# Designing an antibody Fv against a Chloriridovirus RING-type domain protein

The starting design was a 223-residue antibody Fv, modelled across helices and loops of a RING-type domain-containing protein from Chloriridovirus. All structures, and all verdicts on whether binding rose, fell or held, were computed rather than measured.

Target sequence, possibly one domain of the protein: MKIKCEECNGLVTKTSIRRCKGLMCPKLYCSTCFTTQCSLCPMCYQTMLCPICVLVWDICPSCLDNDNAVLNFPEELPIGV

Starting design: VH: QVQLQQPGTDLVKPGASVKLSCKASGYTFTVYPMHWVKQRPGQGLEWIGNILPEYDFINQNEKFKNKATLTVDKSSSTAYMHLSSLTSEDSAVYYCAIATEEGEYWGQGTTLTVSS VL: DIVMTQSQKFMSTSVGDRVSVTCKASQNVGKNVAWYQQKPGQSPKALIYSASIRFSGVPDRFTGSGSGTDFTLTISDVQSEDLTEYFCEQLNRFPRTFGGGTKLEIK

The two are predicted to dock like this:
Amino acid sequence: MKIKCEECNGLVTKTSIRRCKGLMCPKLYCSTCFTTQCSLCPMCYQTMLCPICVLVWDICPSCLDNDNAVLNFPEELPIGV
Amino acid sequence: QVQLQQPGTDLVKPGASVKLSCKASGYTFTVYPMHWVKQRPGQGLEWIGNILPEYDFINQNEKFKNKATLTVDKSSSTAYMHLSSLTSEDSAVYYCAIATEEGEYWGQGTTLTVSS
Amino acid sequence: DIVMTQSQKFMSTSVGDRVSVTCKASQNVGKNVAWYQQKPGQSPKALIYSASIRFSGVPDRFTGSGSGTDFTLTISDVQSEDLTEYFCEQLNRFPRTFGGGTKLEIK
């Protein structure tokens, strides 16, 4: 089963896909685009986020969990805004 | 359409406190962090911090930790910044802003003047 | 804090020209740089994020480039409304920090 990369639209296998770990973010990338487009959370510097999540959220679920111990986010794609 | 409404001016005396407001409309208030930015003539732009309203989660520039307190009122979709112990160095334009996938939206700014 | 340096405070250019505004980070910020335009009496307007991605509605004469520590905003075919002030911002680590600004003026 193949999935489209959010950046290049290339088809990628389920085992090769990389995902943004941002809050409720559905974005999926091929290895190359993930490496070139994504960066570490500016708060914890531990979790990979897409450019939009860096811009919009400034925070990853891991940061929220550490401070609040409250959030479980599904691994499934969230409803878009 | 996204709008952030701020009062245009506020005049206060040194040593007082002030609570600046930013009323949001046109988007889901609780899910986007609200940012606050200070701009003084010749000093440029300084990021004060943000607050994620859903969780009252605050990231704040250490420079402002004893000056600014960020809160939200979810029921009125309004963000607040409380500035304490005002001095002339607090005279500035203060902006609220959000970022979305489609763009950044900024209030028009509140010009705060601290004067005896 | 990460310092963002815009070494030229003022730059002279002419309508129709190409001009490049530069910004240097005090440490590696990857691609986590945004560019802003600010006209007198107005709030900043975001132009570019992630060093090179234009926000919707921003004219394609604005292009961003760079990674690491050296970043450039290039304006091709300068229009009269572009003769205003530009700021960079890093979003790589808290606190977010801005460059000091570069004003474009008529030559």

Numbering is sequential along each chain and follows no antibody scheme. Binder residues carry a VH or VL prefix, and unprefixed residues are the target's.

VH Tyr32, VH Pro33, VH Ala99, VL Tyr49, VL Phe55 and VL Leu91 covered a hydrophobic helical stretch from Pro51 to Trp57. Beside it, Asp58 formed a salt bridge with VL Arg96 and a hydrogen bond with VH Asn50, while VH Tyr55 and VH Phe57 rested on Leu64.

1. Grafting VL Phe94Arg and VL Arg96Lys onto the starting design left its predicted grip about the same. In CDR-L3, VL Arg94 kept the contact with Met43 but not with Asp58. VL Lys96 lost a hydrogen bond to the Leu55 backbone but preserved the Asp58 salt bridge, which may explain the tolerance. Neither mutation was kept.

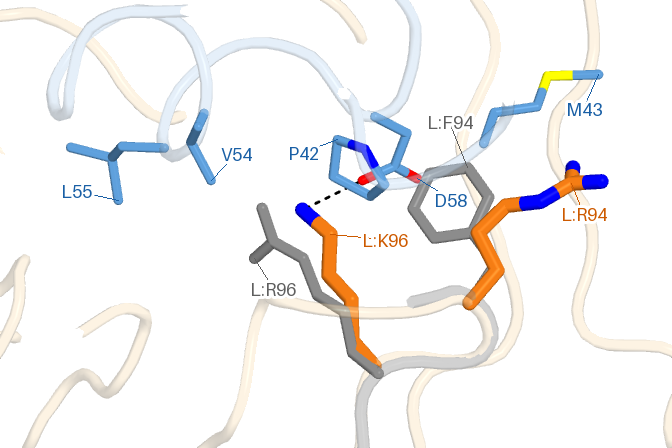
VL Phe94Arg and VL Arg96Lys near Met43, Leu55 and Asp58, with old side chains gray, new ones orange and target residues blue. The close-ups each come from a single predicted structure, whose polar contacts are dashed; the text counts only contacts that most of the models share.

2. VH Tyr55Thr with VL Arg93Leu seemed to diminish predicted affinity. The original residues lay against Leu64 and Leu71, and against Tyr45, respectively. Shorter side chains may not reach these partners, but the candidate could not be placed reliably and was dropped.

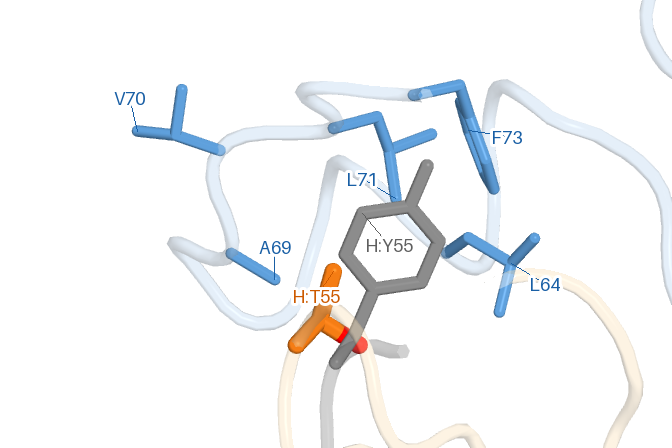
VH Tyr55Thr, with Leu64, Leu71 and Phe73.

3. What VL Arg93Tyr did to computed binding was essentially nothing. The tyrosine met Tyr45 as the arginine had, suggesting that this contact needs no positive charge. Next door, VL Phe94 lost touch with Asp58. The starting design remained the running best.

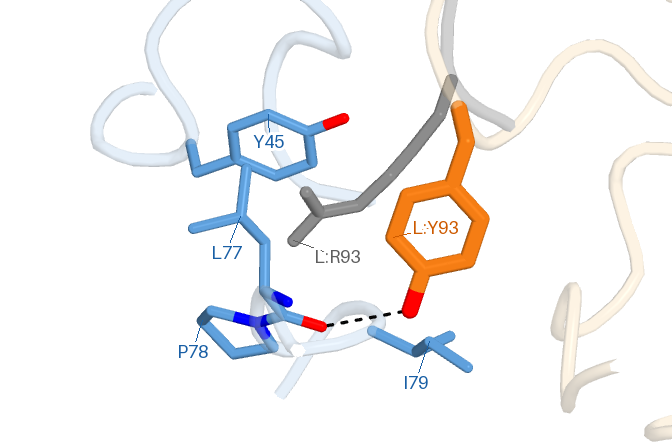
VL Arg93Tyr near Tyr45, with the old binder laid onto the new pose.

4. Introducing VL Arg96His loosened the modelled grip, and it was discarded. No dependable pose emerged. Histidine is shorter and mostly neutral, so it probably could not maintain the Asp58 salt bridge that both arginine and lysine had made.

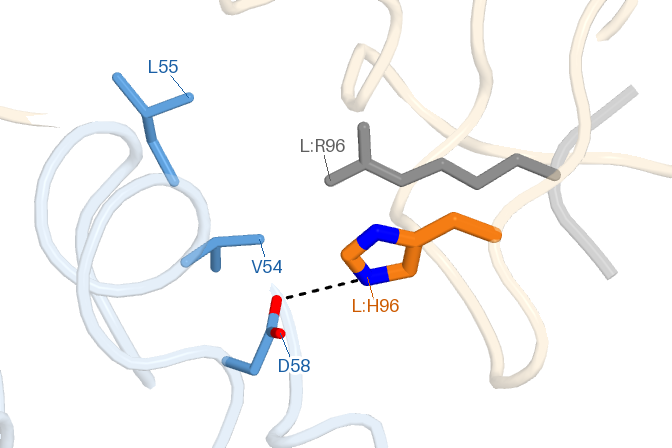
VL Arg96His, with Val54, Leu55 and Asp58.

5. VH Thr100Phe with VL Tyr49Arg seemed to leave predicted affinity intact. VH Phe100 only grazed Leu55 and Val56, like the threonine, while VL Arg49 held Ile52 and Leu55 but lost Pro51. New contacts from VH Tyr55 to Asn72 and VL Leu91 to Val54 brought no net gain, and the pair was not kept.

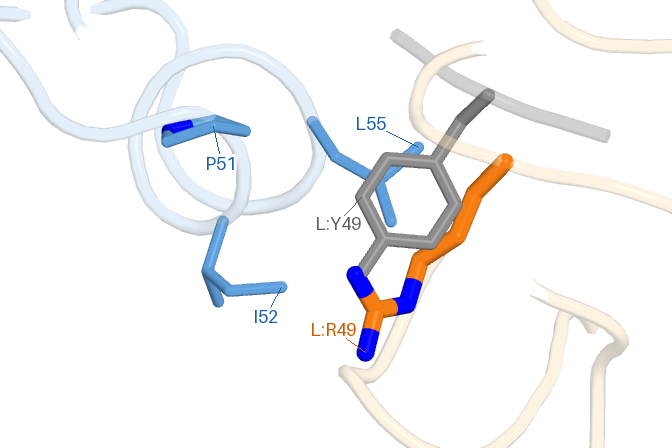
VL Tyr49Arg, with Pro51, Ile52 and Leu55.

6. What VL Phe94His did to predicted binding was improve it. Phenylalanine had leaned on Met43 and Asp58, whereas histidine sat against Pro42 and Asp58 and hydrogen-bonded to the latter. A polar ring plausibly suits the carboxylate better than a hydrocarbon ring does. This candidate became the running best.

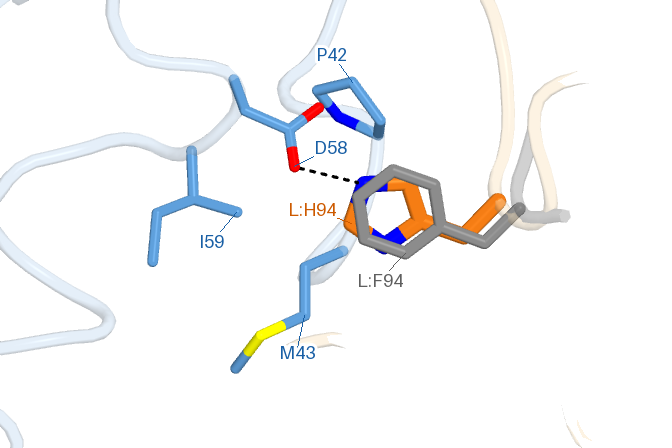
VL Phe94His, with Pro42, Met43 and Asp58.

7. Grafting VH Phe57Lys and VL His94Phe onto the running best weakened its predicted hold. VH Phe57 had touched Met43, Ile59, Leu64 and Phe73, and the lysine reached only Leu64. VL Phe94 made a backbone hydrogen bond with Pro42 but gave up the bond to Asp58. Either loss could have contributed, and the pair was dropped.

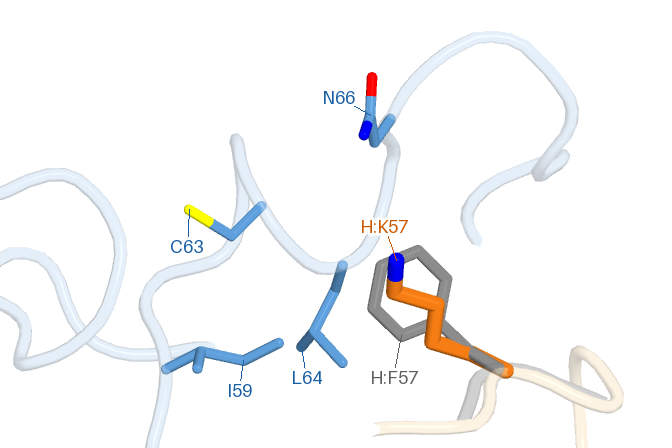
VH Phe57Lys near Ile59 and Leu64, with the old binder laid onto the new pose.

8. VH Glu101Tyr with VL Ser50Leu seemed to diminish computed affinity sharply. The original residues touched Ile52 and Pro51, respectively. Bulkier replacements may have crowded that end of the helix, though there was no trustworthy pose to confirm it. Both were discarded.

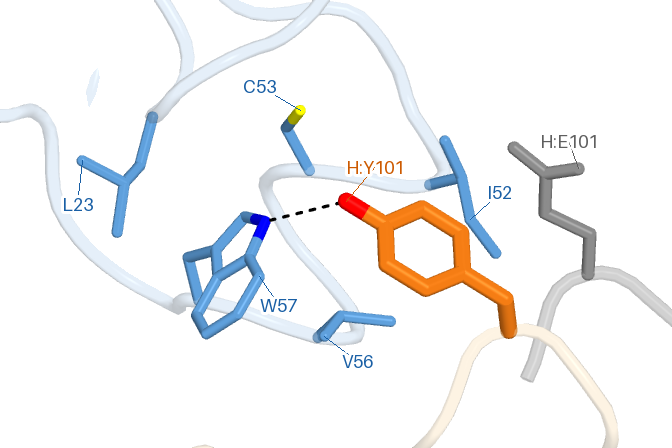
VH Glu101Tyr, with Ile52, Val56 and Trp57.

9. The effect of VL Tyr49Leu with VL His94Tyr was to reduce predicted binding. VL Leu49 retained Ile52 and Leu55 and added Pro51. VL Tyr94 met Pro42, Met43 and Ile59 but no longer bonded to Asp58. The pose also shifted, and VH Leu52 and VH Tyr55 came off Leu64. These losses may have outweighed the new contacts, and the running best stood.

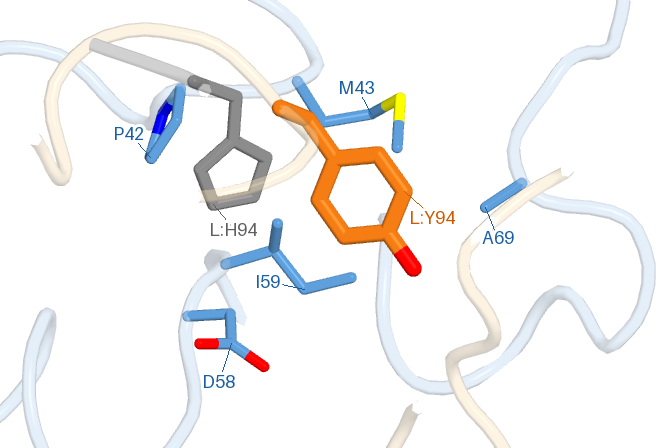
VL His94Tyr, with Pro42, Met43, Asp58 and Ile59.

10. Putting VH Phe57Trp into the running best loosened its computed grip. The larger ring kept Ile59 and Leu64 and reached Cys63, but lost Met43 and Phe73, while VH Tyr55 parted from Leu64. Tryptophan may fit this patch less neatly, and it was not retained.

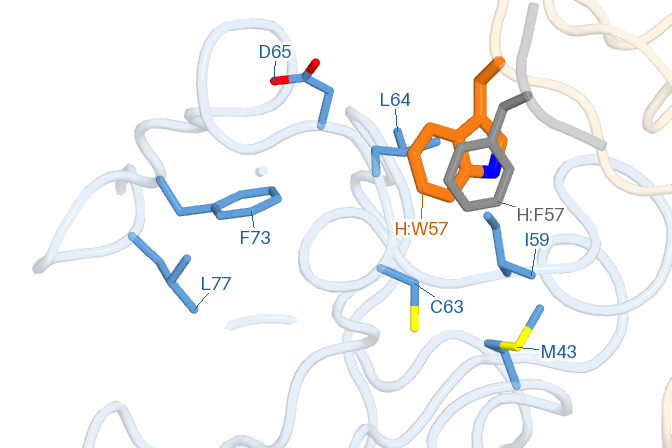
VH Phe57Trp, with Met43, Ile59, Cys63, Leu64 and Phe73.

11. VH Glu101Trp with VL Leu91Glu appeared to cut predicted affinity severely. The candidate had no reliable pose and was dropped. VL Leu91 had lain against Val54 and Leu55, where burying a charge would be costly, and the tryptophan may have crowded Ile52. The two effects could not be separated.

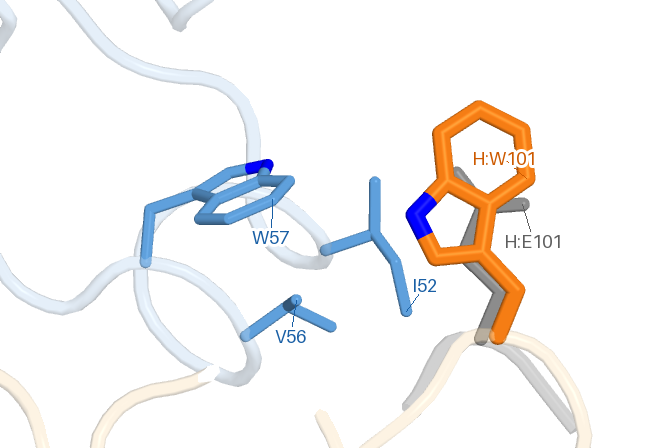
VH Glu101Trp near Ile52, Val56 and Trp57, with the variant laid onto the earlier design's pose.

12. What VH Phe57Lys with VL His94Leu did to modelled binding was very little, and neither was kept. In a shifted pose, the lysine retained Ile59 and Leu64, and VL Leu94 touched Met43 and Asp58, with a backbone hydrogen bond to Pro42. Only VL residue 94 distinguished this from candidate 7, so compact size there may matter as well as bonding to Asp58.

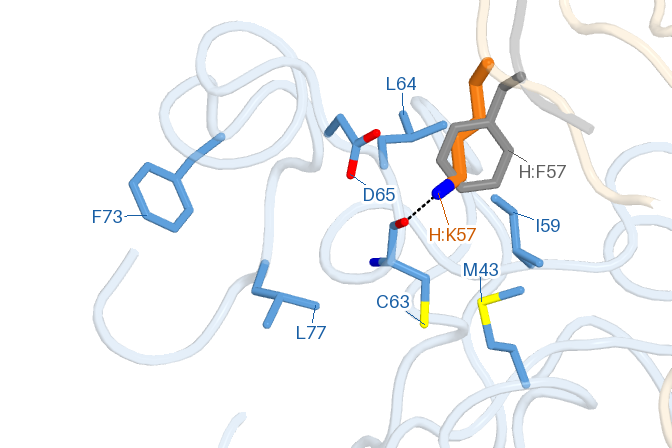
VH Phe57Lys, with Met43, Ile59 and Leu64.

13. Grafting VH Tyr55Phe and VH Ala99Glu onto the running best loosened its predicted grip. VH Phe55 kept Leu64 and added Phe73, and VH Glu99 still touched Leu55, so the contacts alone did not explain the decline. A carboxylate against leucine is one possible cause. The pair was set aside.

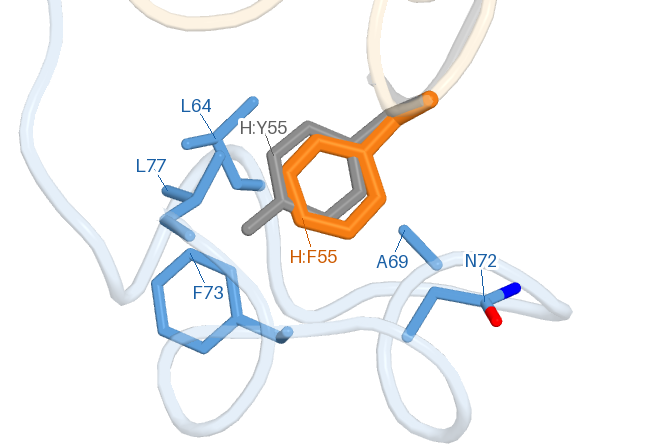
VH Tyr55Phe near Leu64 and Phe73, with the old binder laid onto the new pose.

14. VH Leu52Phe with VL Tyr49Glu seemed to enhance predicted affinity. In CDR-H2, the phenylalanine covered Ile59 as well as Leu64. In the framework, VL Glu49 kept Ile52 but released Leu55, and elsewhere VL Asn32 gained Val54. Broader hydrophobic coverage may have helped, although neither mutation was tested alone. Both were carried forward.

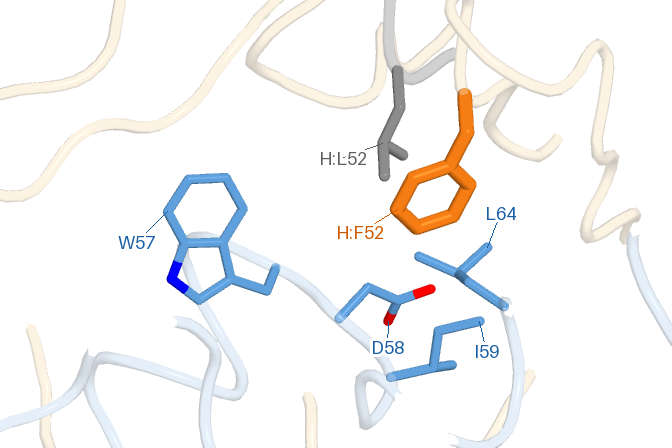
VH Leu52Phe, with Trp57, Ile59 and Leu64.

15. What VH Phe52Pro with VL Leu91Ser did to computed binding was reduce it greatly. The mutations removed a ring from Ile59 and Leu64 and a hydrophobic partner from Leu55, and proline may also have distorted CDR-H2. No credible pose was found, and both were rejected.

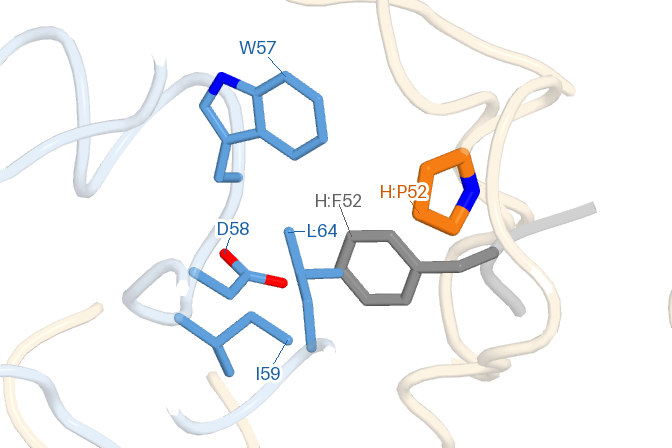
VH Phe52Pro, with Trp57, Ile59 and Leu64.

16. Adding VH Val31Lys and VH Phe57Lys tightened the predicted grip. VH Lys31 only brushed Trp57, where the valine had rested. VH Lys57 kept Met43, Ile59 and Leu64 and added a hydrogen bond to the Cys63 backbone, as suits a long aliphatic chain with an amine tip. The pose shifted, with VH Phe52 trading Ile59 for Leu23 and Trp57. Given candidates 7 and 12, any benefit of VH Lys57 probably depended on its surroundings. Both mutations joined the running best.

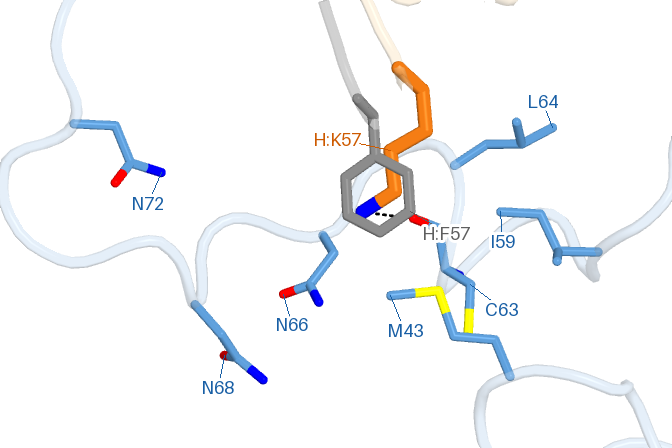
VH Phe57Lys, with Met43, Ile59, Cys63 and Leu64.

17. VH Phe52Gly seemed to diminish predicted affinity drastically and was discarded. The ring had spanned Leu23, Trp57 and Leu64, whereas glycine made no lasting contact. VH Tyr55 also lost Leu64, and VH Lys57 its bond to Cys63, suggesting that the ring helped seat the whole loop.

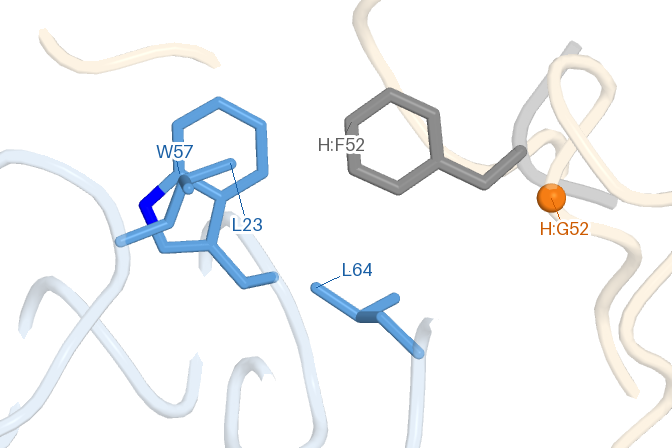
VH Phe52Gly, with Leu23, Trp57 and Leu64.

18. VH Tyr32His with VH Asn59Gly did essentially nothing to modelled binding. The histidine gave up the tyrosine's contacts with Val56 and Trp57, and VH residue 59 was marginal before and after. Both original side chains therefore looked dispensable here, but the running best was unchanged.

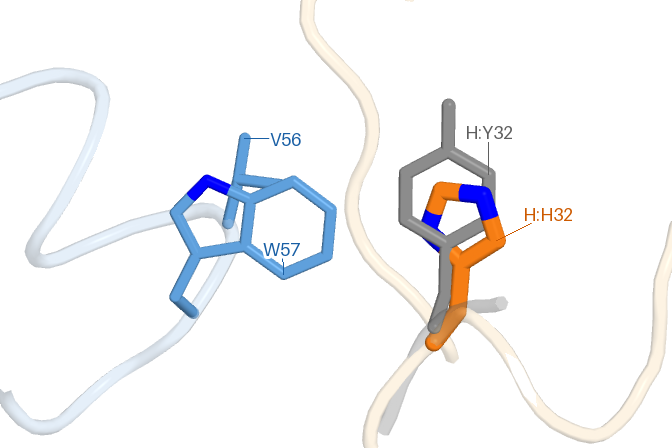
VH Tyr32His, with Val56 and Trp57.

Candidate 16 was the best overall, with a confidently modelled interface and far better predicted binding than the start. It carried VH Val31Lys, VH Leu52Phe, VH Phe57Lys, VL Tyr49Glu and VL Phe94His.

Final design: VH: QVQLQQPGTDLVKPGASVKLSCKASGYTFTKYPMHWVKQRPGQGLEWIGNIFPEYDKINQNEKFKNKATLTVDKSSSTAYMHLSSLTSEDSAVYYCAIATEEGEYWGQGTTLTVSS VL: DIVMTQSQKFMSTSVGDRVSVTCKASQNVGKNVAWYQQKPGQSPKALIESASIRFSGVPDRFTGSGSGTDFTLTISDVQSEDLTEYFCEQLNRHPRTFGGGTKLEIK

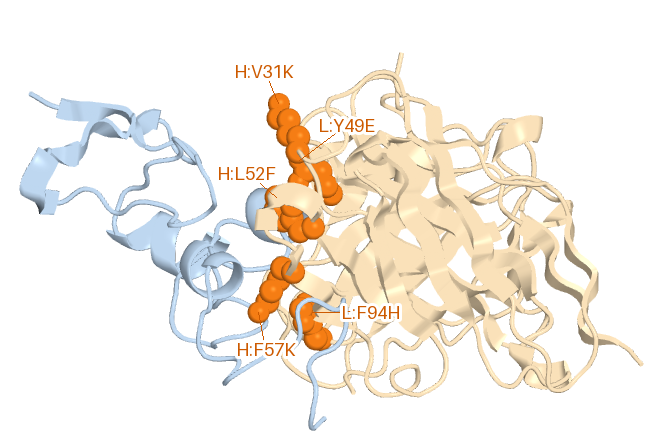
The final complex, with the target pale blue, the binder pale orange and side chains that differ from the start as orange spheres.

The predictions favor a binder that surrounds Asp58 with polar partners and covers the hydrophobic surfaces on either side. Asp58 is served by VH Asn50, a long cation at VL 96 and a compact residue at VL 94, preferably histidine. The Leu23, Trp57 and Leu64 patch favors phenylalanine at VH 52, supported by VH Tyr55 and, in this setting, VH Lys57. Leu55 appears to prefer nonpolar neighbors such as VH Ala99 and VL Leu91, while VL 49 and VL 93 allow more variety. The clearest things to avoid are glycine at VH 52, tryptophan at VH 57 and histidine at VL 96. Paired mutations also argue, less directly, against polar residues at VL 91, an acid at VH 99 and large aromatics at VH 101.